# Mutational analysis of a minibinder against bacterial ribosomal protein S1p

Target, small-subunit ribosomal protein S1p (possibly a single domain): MSENANNENNDLLDALNSVSEVNVGDVVSAEVLAIDDNQQLIVGIEGAGVEGVVPQRELASDQDVKDIKIGDKLQLVVTSRIGSDKEGGSYLLSSRRYKLVRFGTN

Starting minibinder, 82 residues: SKEEAKKEFREEVKKILEKNKKYDEKMKEKLLNEFIEYADKMPERLVRQFLEYVKSGKGKGKPWRLLTDFKAAVKNAERKNQ

A model of the two together, with the target as the first chain:
């Protein structure tokens, strides 16, 4: 009968397989986790389990880092990978580029 | 018991958050509370399975990754219980 009907020994494996990949050019939603000493945003990319960095110069012209709060959600474009894959990797992200993608020209 | 598993889980997550030098204490508290809120939704077996994943170091102590993995595990478990 169903000795394994109860479970779920592989629930964690299934969950790990369901975590999204992140690719350069993707539009992602991210939550602000920290703001570093250089006024860069450290963000968590939702659904993907990876962090990214938004340099201050990659904020949109109508955004100011002083108006951004920890916990805020942002729509961003992934512009590049940074860091080693062995160390978990990270991504550079851009609000300015997101605005270009959504609204066309500068 | 589930309460013992949750207590151990809380302590391991706290250790990981304390090692993180990027987040302030308010964000660490927010993330810890999210972990515990999700743990409340799971049976003891799954809490202990994820606890062992955390203790093994496979997520390299990255809180955002671990929380994402944990949320996915809860979602998967909820679908199977439908």
């Amino acid at each position: 009968m169903s000795e394994n009907a109860n479970n779920e020994n592989n629930d964690l494996l299934d969950a790990l397989n369901s975590v999204s990949e992140v690719n350069v050019g993707d539009v992602v939603s991210a939550e602000v986790l920290a703001i570093d000493d250089n006024q860069q945003l450290i963000v968590g990319i939702e659904g993907a389990g990876v962090e990214g960095v938004v340099p201050q110069r990659e904020l949109a012209s109508d955004q100011d880092v002083k108006d951004i709060k920890i916990g805020d959600k942002l729509q961003l474009v992934v512009t590049s990978r940074i860091g080693s894959d062995k160390e978990g990797g990270s991504y550079l992200l851009s609000s300015r580029r997101y605005k270009l993608v959504r609204f066309g020209t500068n | 018991s589930k309460e013992e598993a949750k207590k151990e889980f809380r302590e391991e997550v706290k250790k990981i958050l304390e090692k993180n030098k990027k987040y302030d204490e308010k964000m660490k508290e927010k993330l810890l509370n999210e972990f515990i809120e999700y743990a409340d939704k799971m049976p003891e077996r799954l809490v202990r399975q994820f606890l062992e994943y955390v203790k093994s170091g496979k997520g390299k102590g990255k809180p955002w990754r671990l929380l994402t993995d944990f949320k996915a595990a809860v979602k998967n478990a909820e679908r199977k219980n439908q």

The site spans a target helix bearing Asp11, Leu12, Ala15 and Leu16, and a strand-and-loop surface that includes Glu31, Leu33, Gly44 to Glu51, and Ile70. Binder helices 3 and 4 meet the target helix. Binder Trp64, in helix 4, lies against the second surface, as do helix 2 and the loop before it.

All structures and outcomes here are computed, and no affinity is measured. Each trial mutates the binder and is compared with the reference, the best design up to that point.

## Trial 1. D24P

Introduce D24P and the prediction is an improvement in binding. Binder Asp24, in the loop before helix 2, only grazes target Ile70, whereas proline rests against both Ala34 and Ile70. Binder Arg45 also switches its salt bridge from target Glu8 to Asp11. A compact nonpolar ring probably suits this hydrophobic patch better than a carboxylate, and it may steady the loop. D24P enters the reference.

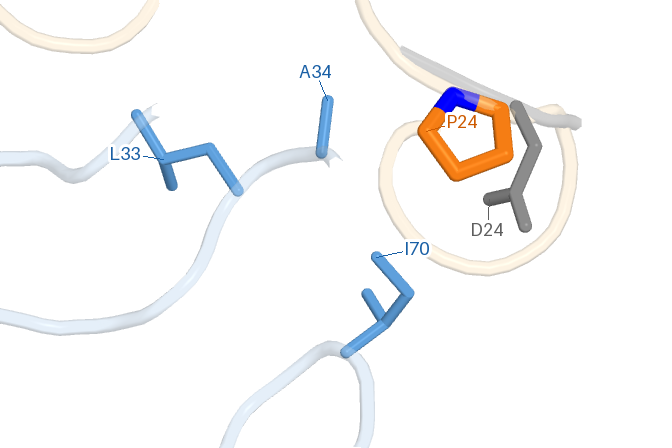
D24P near target Leu33, Ala34 and Ile70, with the old side chain in gray, the new one in orange and target residues in blue. Only one of the repeated predictions is pictured each time, with dashes for its possible hydrogen bonds; the text counts only contacts that most of the models share.

## Trial 2. K80R

The computed verdict on K80R is unchanged binding. In the reference, binder Lys80 of helix 4 pairs with target Asp14, and arginine reaches Asp11 as well. Either cation complements these acids, and the extra salt bridge may be too exposed to add much. Lysine stays.

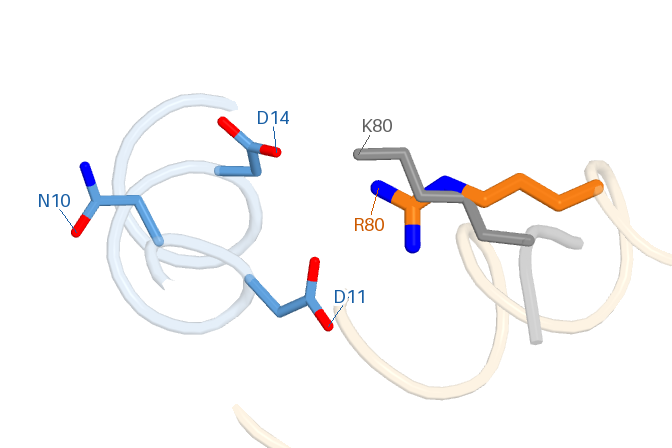
K80R with target Asn10, Asp11 and Asp14.

## Trial 3. M27W

Relative to the reference, M27W sharply reduces predicted binding. Binder Met27, in helix 2, lies against target Leu33 and Ile70. Tryptophan keeps Ile70 but exchanges Leu33 for Glu31 and Gly71. Binder Trp64 gains contact with target Glu31, while binder Pro24 and Tyr53 lose target Ala34 and Leu16, respectively. The rigid indole apparently cannot fit where flexible methionine does and disturbs the wider interface. Methionine is kept.

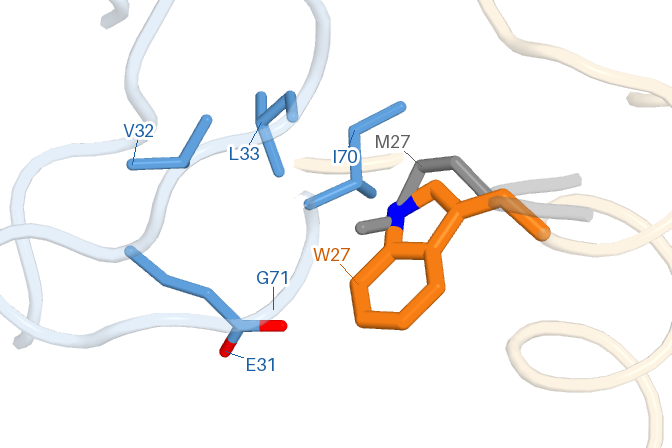
M27W with target Glu31, Val32, Leu33, Ile70 and Gly71.

## Trial 4. D69V

Introduce D69V and predicted binding improves. Binder Asp69, in helix 4, sits against target Leu16, and valine covers both Ala15 and Leu16. Elsewhere, binder Asn76 gains a hydrogen bond to target Ser18, and binder Thr68 loses target Val19. The likely benefit is that a small hydrophobic group replaces a charge that is costly to bury against a nonpolar helix face. D69V joins the reference.

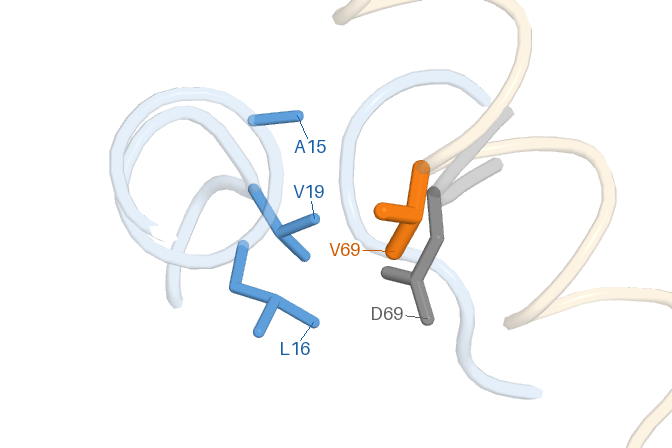
D69V with target Ala15, Leu16 and Val19.

## Trial 5. K58A

The verdict on K58A is no change in predicted binding. Neither lysine nor alanine at this binder loop position makes lasting contact with the target, which probably explains the tolerance. Binder Tyr53 loses target Leu16 without evident cost. The mutation is not retained.

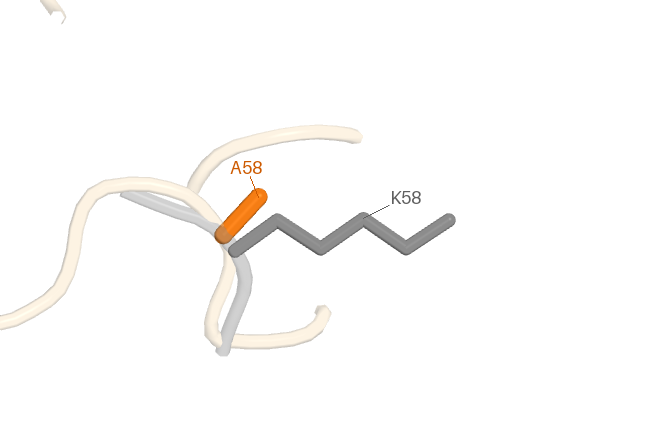
K58A, with no target residue near enough to be drawn.

## Trial 6. V69W

What V69W does to modelled binding is reduce it. Tryptophan keeps valine's contacts with target Ala15 and Leu16, adds Leu12 and hydrogen-bonds to the Leu12 backbone. However, binder Phe50 loses target Leu12, binder Tyr53 loses target Leu16, and the bond from binder Asn76 to target Ser18 disappears. The large ring seems to gain its contacts by displacing its neighbors. Valine remains.

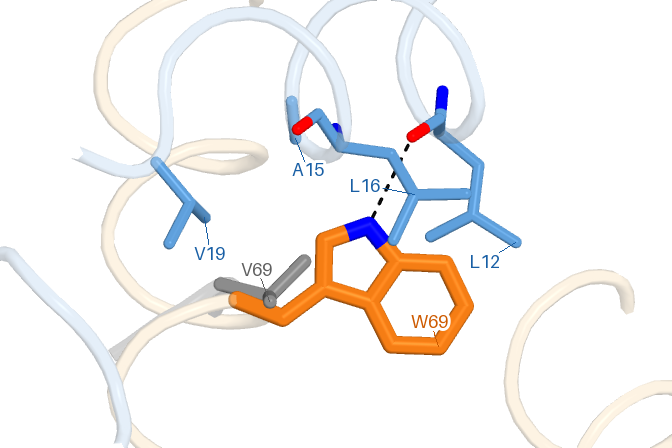
V69W with target Leu12, Ala15, Leu16 and Val19.

## Trial 7. K26E and A77L

Introduce K26E with A77L and the result is better predicted binding. Neither original residue touches the target consistently. Binder Glu26, in helix 2, now brushes target Ile70, and binder Leu77, in helix 4, brushes target Asp11. Such faint contacts do not explain the gain, and neither mutation can be credited individually. Both enter the reference.

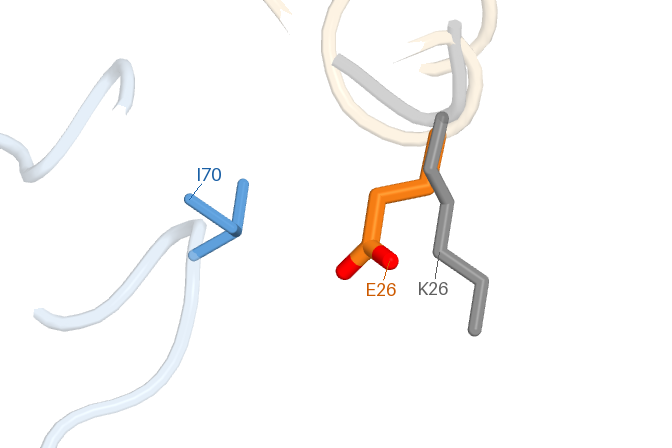
K26E with target Ile70.

## Trial 8. L46I and F50Y

The computed verdict on L46I with F50Y is reduced binding. Both positions lie in binder helix 3. Leu46 rests on target Asp11, which isoleucine hardly reaches, while Tyr50 preserves the contact of Phe50 with target Leu12. Altered branching at position 46 may loosen the fit, or the new hydroxyl may be unwelcome beside a leucine. The trial cannot separate these possibilities, and neither mutation is kept.

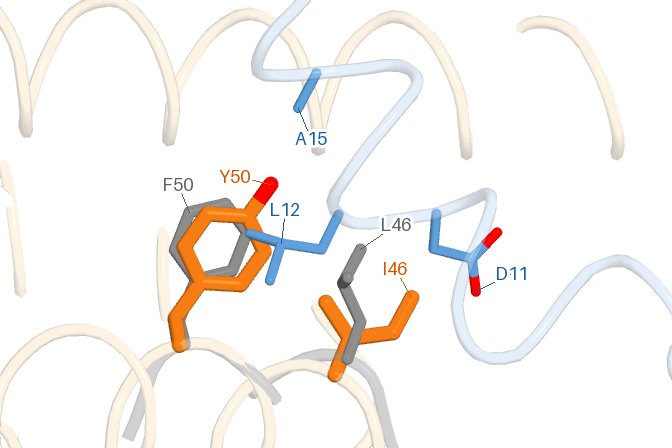
L46I and F50Y with target Asp11, Leu12 and Ala15.

## Trial 9. Q49E and R65L

Relative to the reference, Q49E with R65L does essentially nothing to predicted binding. Binder position 49, in helix 3, skims target Asn9, Asp11 and Leu12 as either glutamine or glutamate. In binder helix 4, Leu65 lies on target Gly49 just as Arg65 does, suggesting that this contact needs no charge. Binder Leu46 loses its hold on target Asp11. The reference stands.

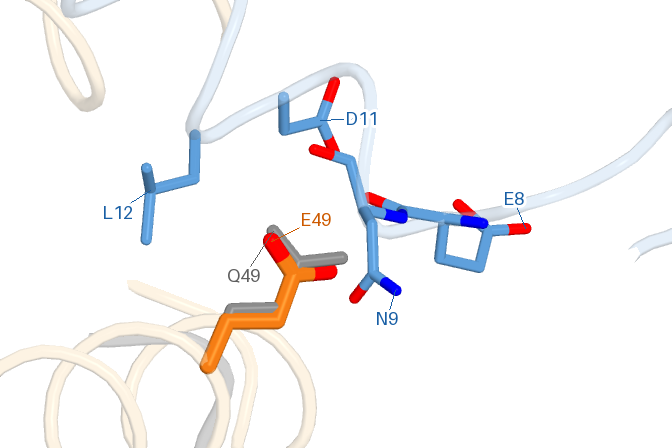
Q49E with target Glu8, Asn9, Asp11 and Leu12.

## Trial 10. P24V and Y53I

Introduce P24V with Y53I and the prediction is a decline in binding. Binder Val24 keeps neither of proline's contacts with target Ala34 and Ile70. In binder helix 3, Tyr53 spans target Leu12 and Leu16, but the shorter isoleucine reaches only Leu12. Binder Tyr23 also stops packing against target Glu51. Both mutations give up nonpolar contact, so either could contribute. Neither is retained.

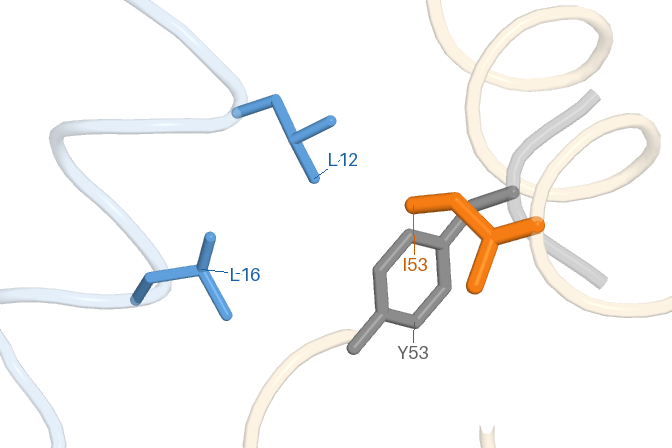
Y53I with target Leu12 and Leu16.

## Trial 11. P24L

The verdict on P24L is greatly reduced predicted binding. Like valine, leucine at this binder loop position makes no stable contact with the target, forfeiting its Ala34 and Ile70. Hydrophobicity alone is therefore unlikely to explain the advantage of proline, whose ring shape or backbone constraint probably positions the loop. Proline stays.

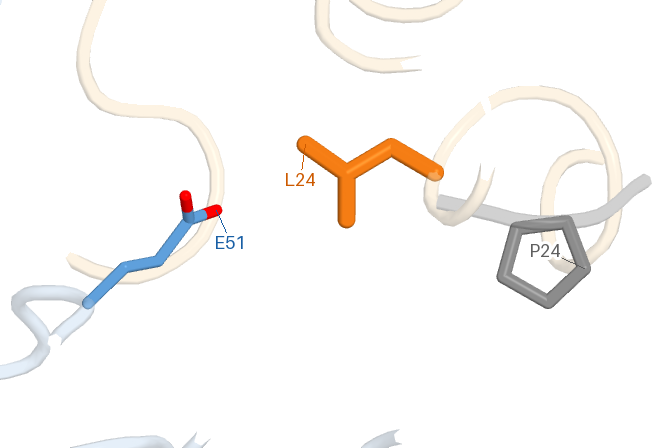
P24L with target Glu51, with the previous binder superimposed on the new pose.

## Trial 12. D40E

What D40E does to modelled binding is essentially nothing. Binder position 40, in helix 2, has no persistent target contact with either acid, so an extra methylene has little to act on. Aspartate is kept.

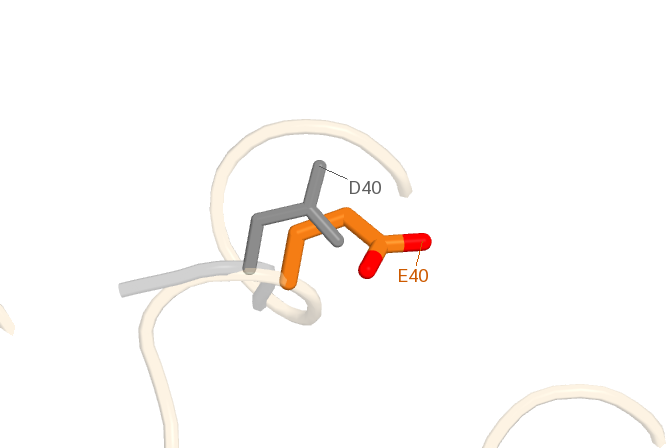
D40E, with no target residue close enough to show.

## Trial 13. K22R and Q49E

Introduce K22R with Q49E and no shift in binding is predicted. In the binder loop, Arg22 preserves the salt bridge from Lys22 to target Glu51, so either cation appears to serve. Binder Glu49 is modelled with a hydrogen bond to the backbone of target Leu12, replacing glutamine's glancing contacts, but the pair brings no net benefit. Neither is adopted.

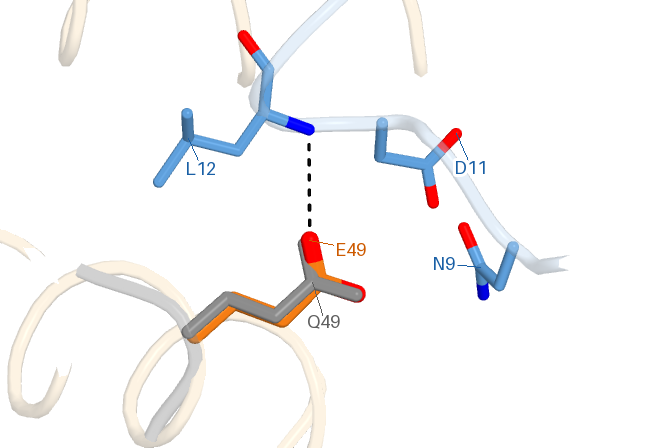
Q49E with target Asn9, Asp11 and Leu12.

## Trial 14. I16V and A72N

The computed verdict on I16V with A72N is unchanged binding. Binder position 16, in helix 1, has no regular target contact before or after. In binder helix 4, Ala72 touches target Ala15, and asparagine extends to Ser18 and hydrogen-bonds to its backbone. That bond may only repay the cost of stripping water from the amide. The reference is unchanged.

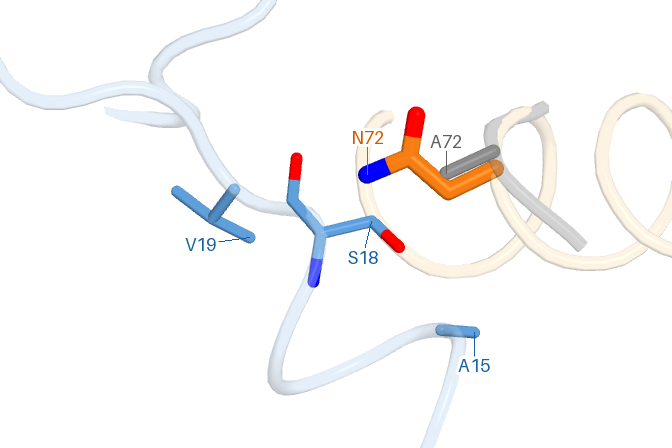
A72N with target Ala15, Ser18 and Val19.

## Trial 15. Y23D

Relative to the reference, Y23D reduces predicted binding. In the binder loop, Tyr23 lies against target Leu33 and Glu51 and hydrogen-bonds to the latter. Aspartate does none of this, and the salt bridge from binder Lys22 to target Glu51 also breaks. New contacts from binder Lys62 and Trp64, to target Glu51 and Glu31 respectively, do not compensate. Losing the ring and placing an acid near a glutamate are both plausible causes. Tyrosine remains.

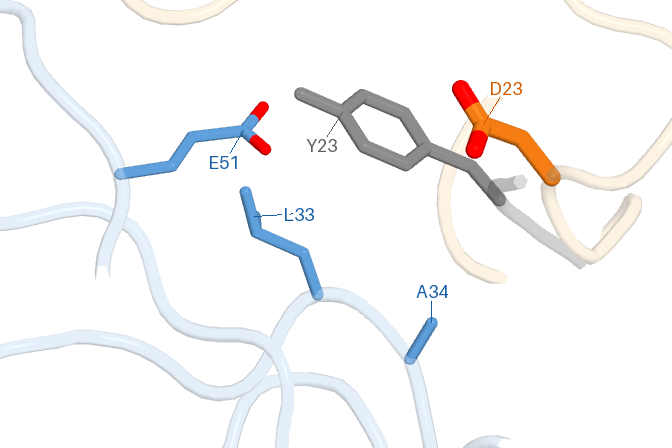
Y23D with target Leu33, Ala34 and Glu51.

## Trial 16. Q49E and A72N

Introduce Q49E with A72N and predicted binding holds level. Binder Glu49, like glutamine, only skirts target Asn9, Asp11 and Leu12. Binder Asn72 again adds target Ser18 to alanine's contact with Ala15, but here it bonds to the Ala15 backbone. The changing partners of both residues suggest that their hydrogen bonds are loosely defined. Neither mutation is kept.

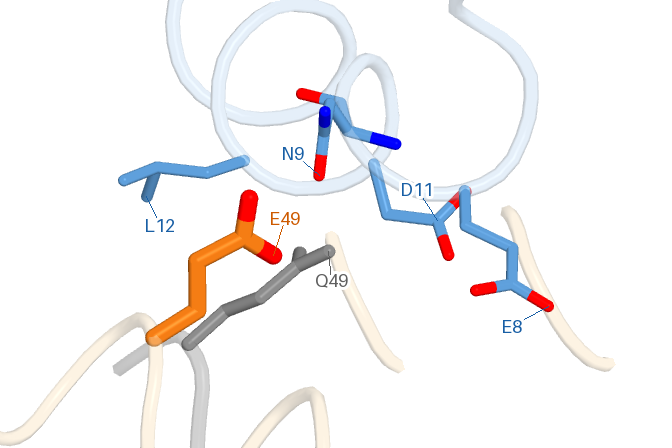
Q49E with target Glu8, Asn9, Asp11 and Leu12.

## Trial 17. A72N

The verdict on A72N alone is unchanged predicted binding. Where binder Ala72 touches only target Ala15, asparagine contacts Ala15 and Ser18 and bonds to the Ala15 backbone. Binder Gln49 also settles against target Asn9. Since A72N is neutral by itself, its partners in trials 14 and 16 are probably near neutral too. Alanine stays.

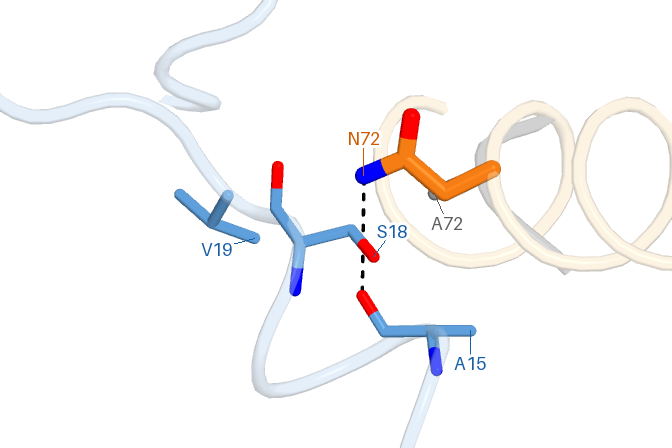
A72N with target Ala15, Ser18 and Val19.

## Trial 18. L46F

What L46F does to modelled binding is reduce it. Phenylalanine in binder helix 3 rests on target Asp11 as leucine does, but binder Val69 loses target Ala15. The larger ring may shift the target helix slightly. Together with trial 8, this suggests that leucine's shape suits the position, and it is retained.

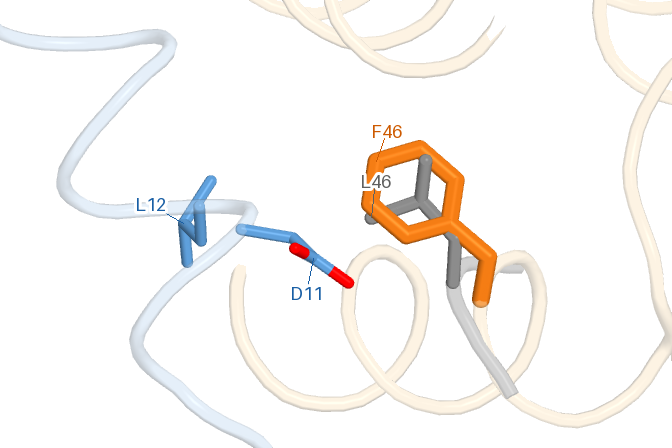
L46F with target Asp11 and Leu12.

## Final design

The best design is the reference established in trial 7, carrying D24P, K26E, D69V and A77L. It is predicted to bind far better than the starting design, and its interface is modelled with confidence.

Final sequence: SKEEAKKEFREEVKKILEKNKKYPEEMKEKLLNEFIEYADKMPERLVRQFLEYVKSGKGKGKPWRLLTVFKAAVKNLERKNQ

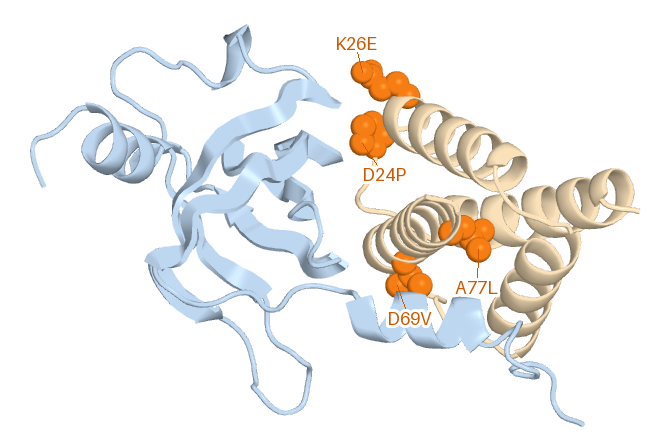
The final complex, with the target in pale blue, the binder in pale orange and side chains that differ from the start as orange spheres.

## What the target asks of a binder

The predictions favor closely fitted nonpolar side chains on both parts of the site. Around target Leu33, Ala34 and Ile70, they favor proline at binder position 24, flexible methionine at 27, and tyrosine at 23, whose hydroxyl also reaches target Glu51. Binder Trp64 covers target Leu33 and the segment from Gly44 to Val50 and bonds to the Ile45 backbone, although its importance is untested by mutation.

Along the target helix, the predictions favor a small hydrophobic residue at binder position 69, facing target Ala15 and Leu16, and leucine at 46. Binder Phe50 and Tyr53 supply aromatic cover for target Leu12 and Leu16, but are varied only alongside other mutations. Binder Glu26 and Leu77 are favored as a pair.

Binder cations at 22, 30, 45 and 80 meet target Glu51, Glu31, Asp11 and Asp14, and lysine and arginine appear equivalent at 22 and 80. Binder Glu34 remains near target Glu31, an untested pairing of like charges.

The predictions disfavor bulky rings at binder positions 27, 46 and 69, aspartate at 23, 24 or 69, and leucine in place of Pro24. Extra polar contacts at 49, 72 and 80 bring no computed gain, so the predictions favor protecting the fit of the nonpolar contacts over adding bonds at the rim.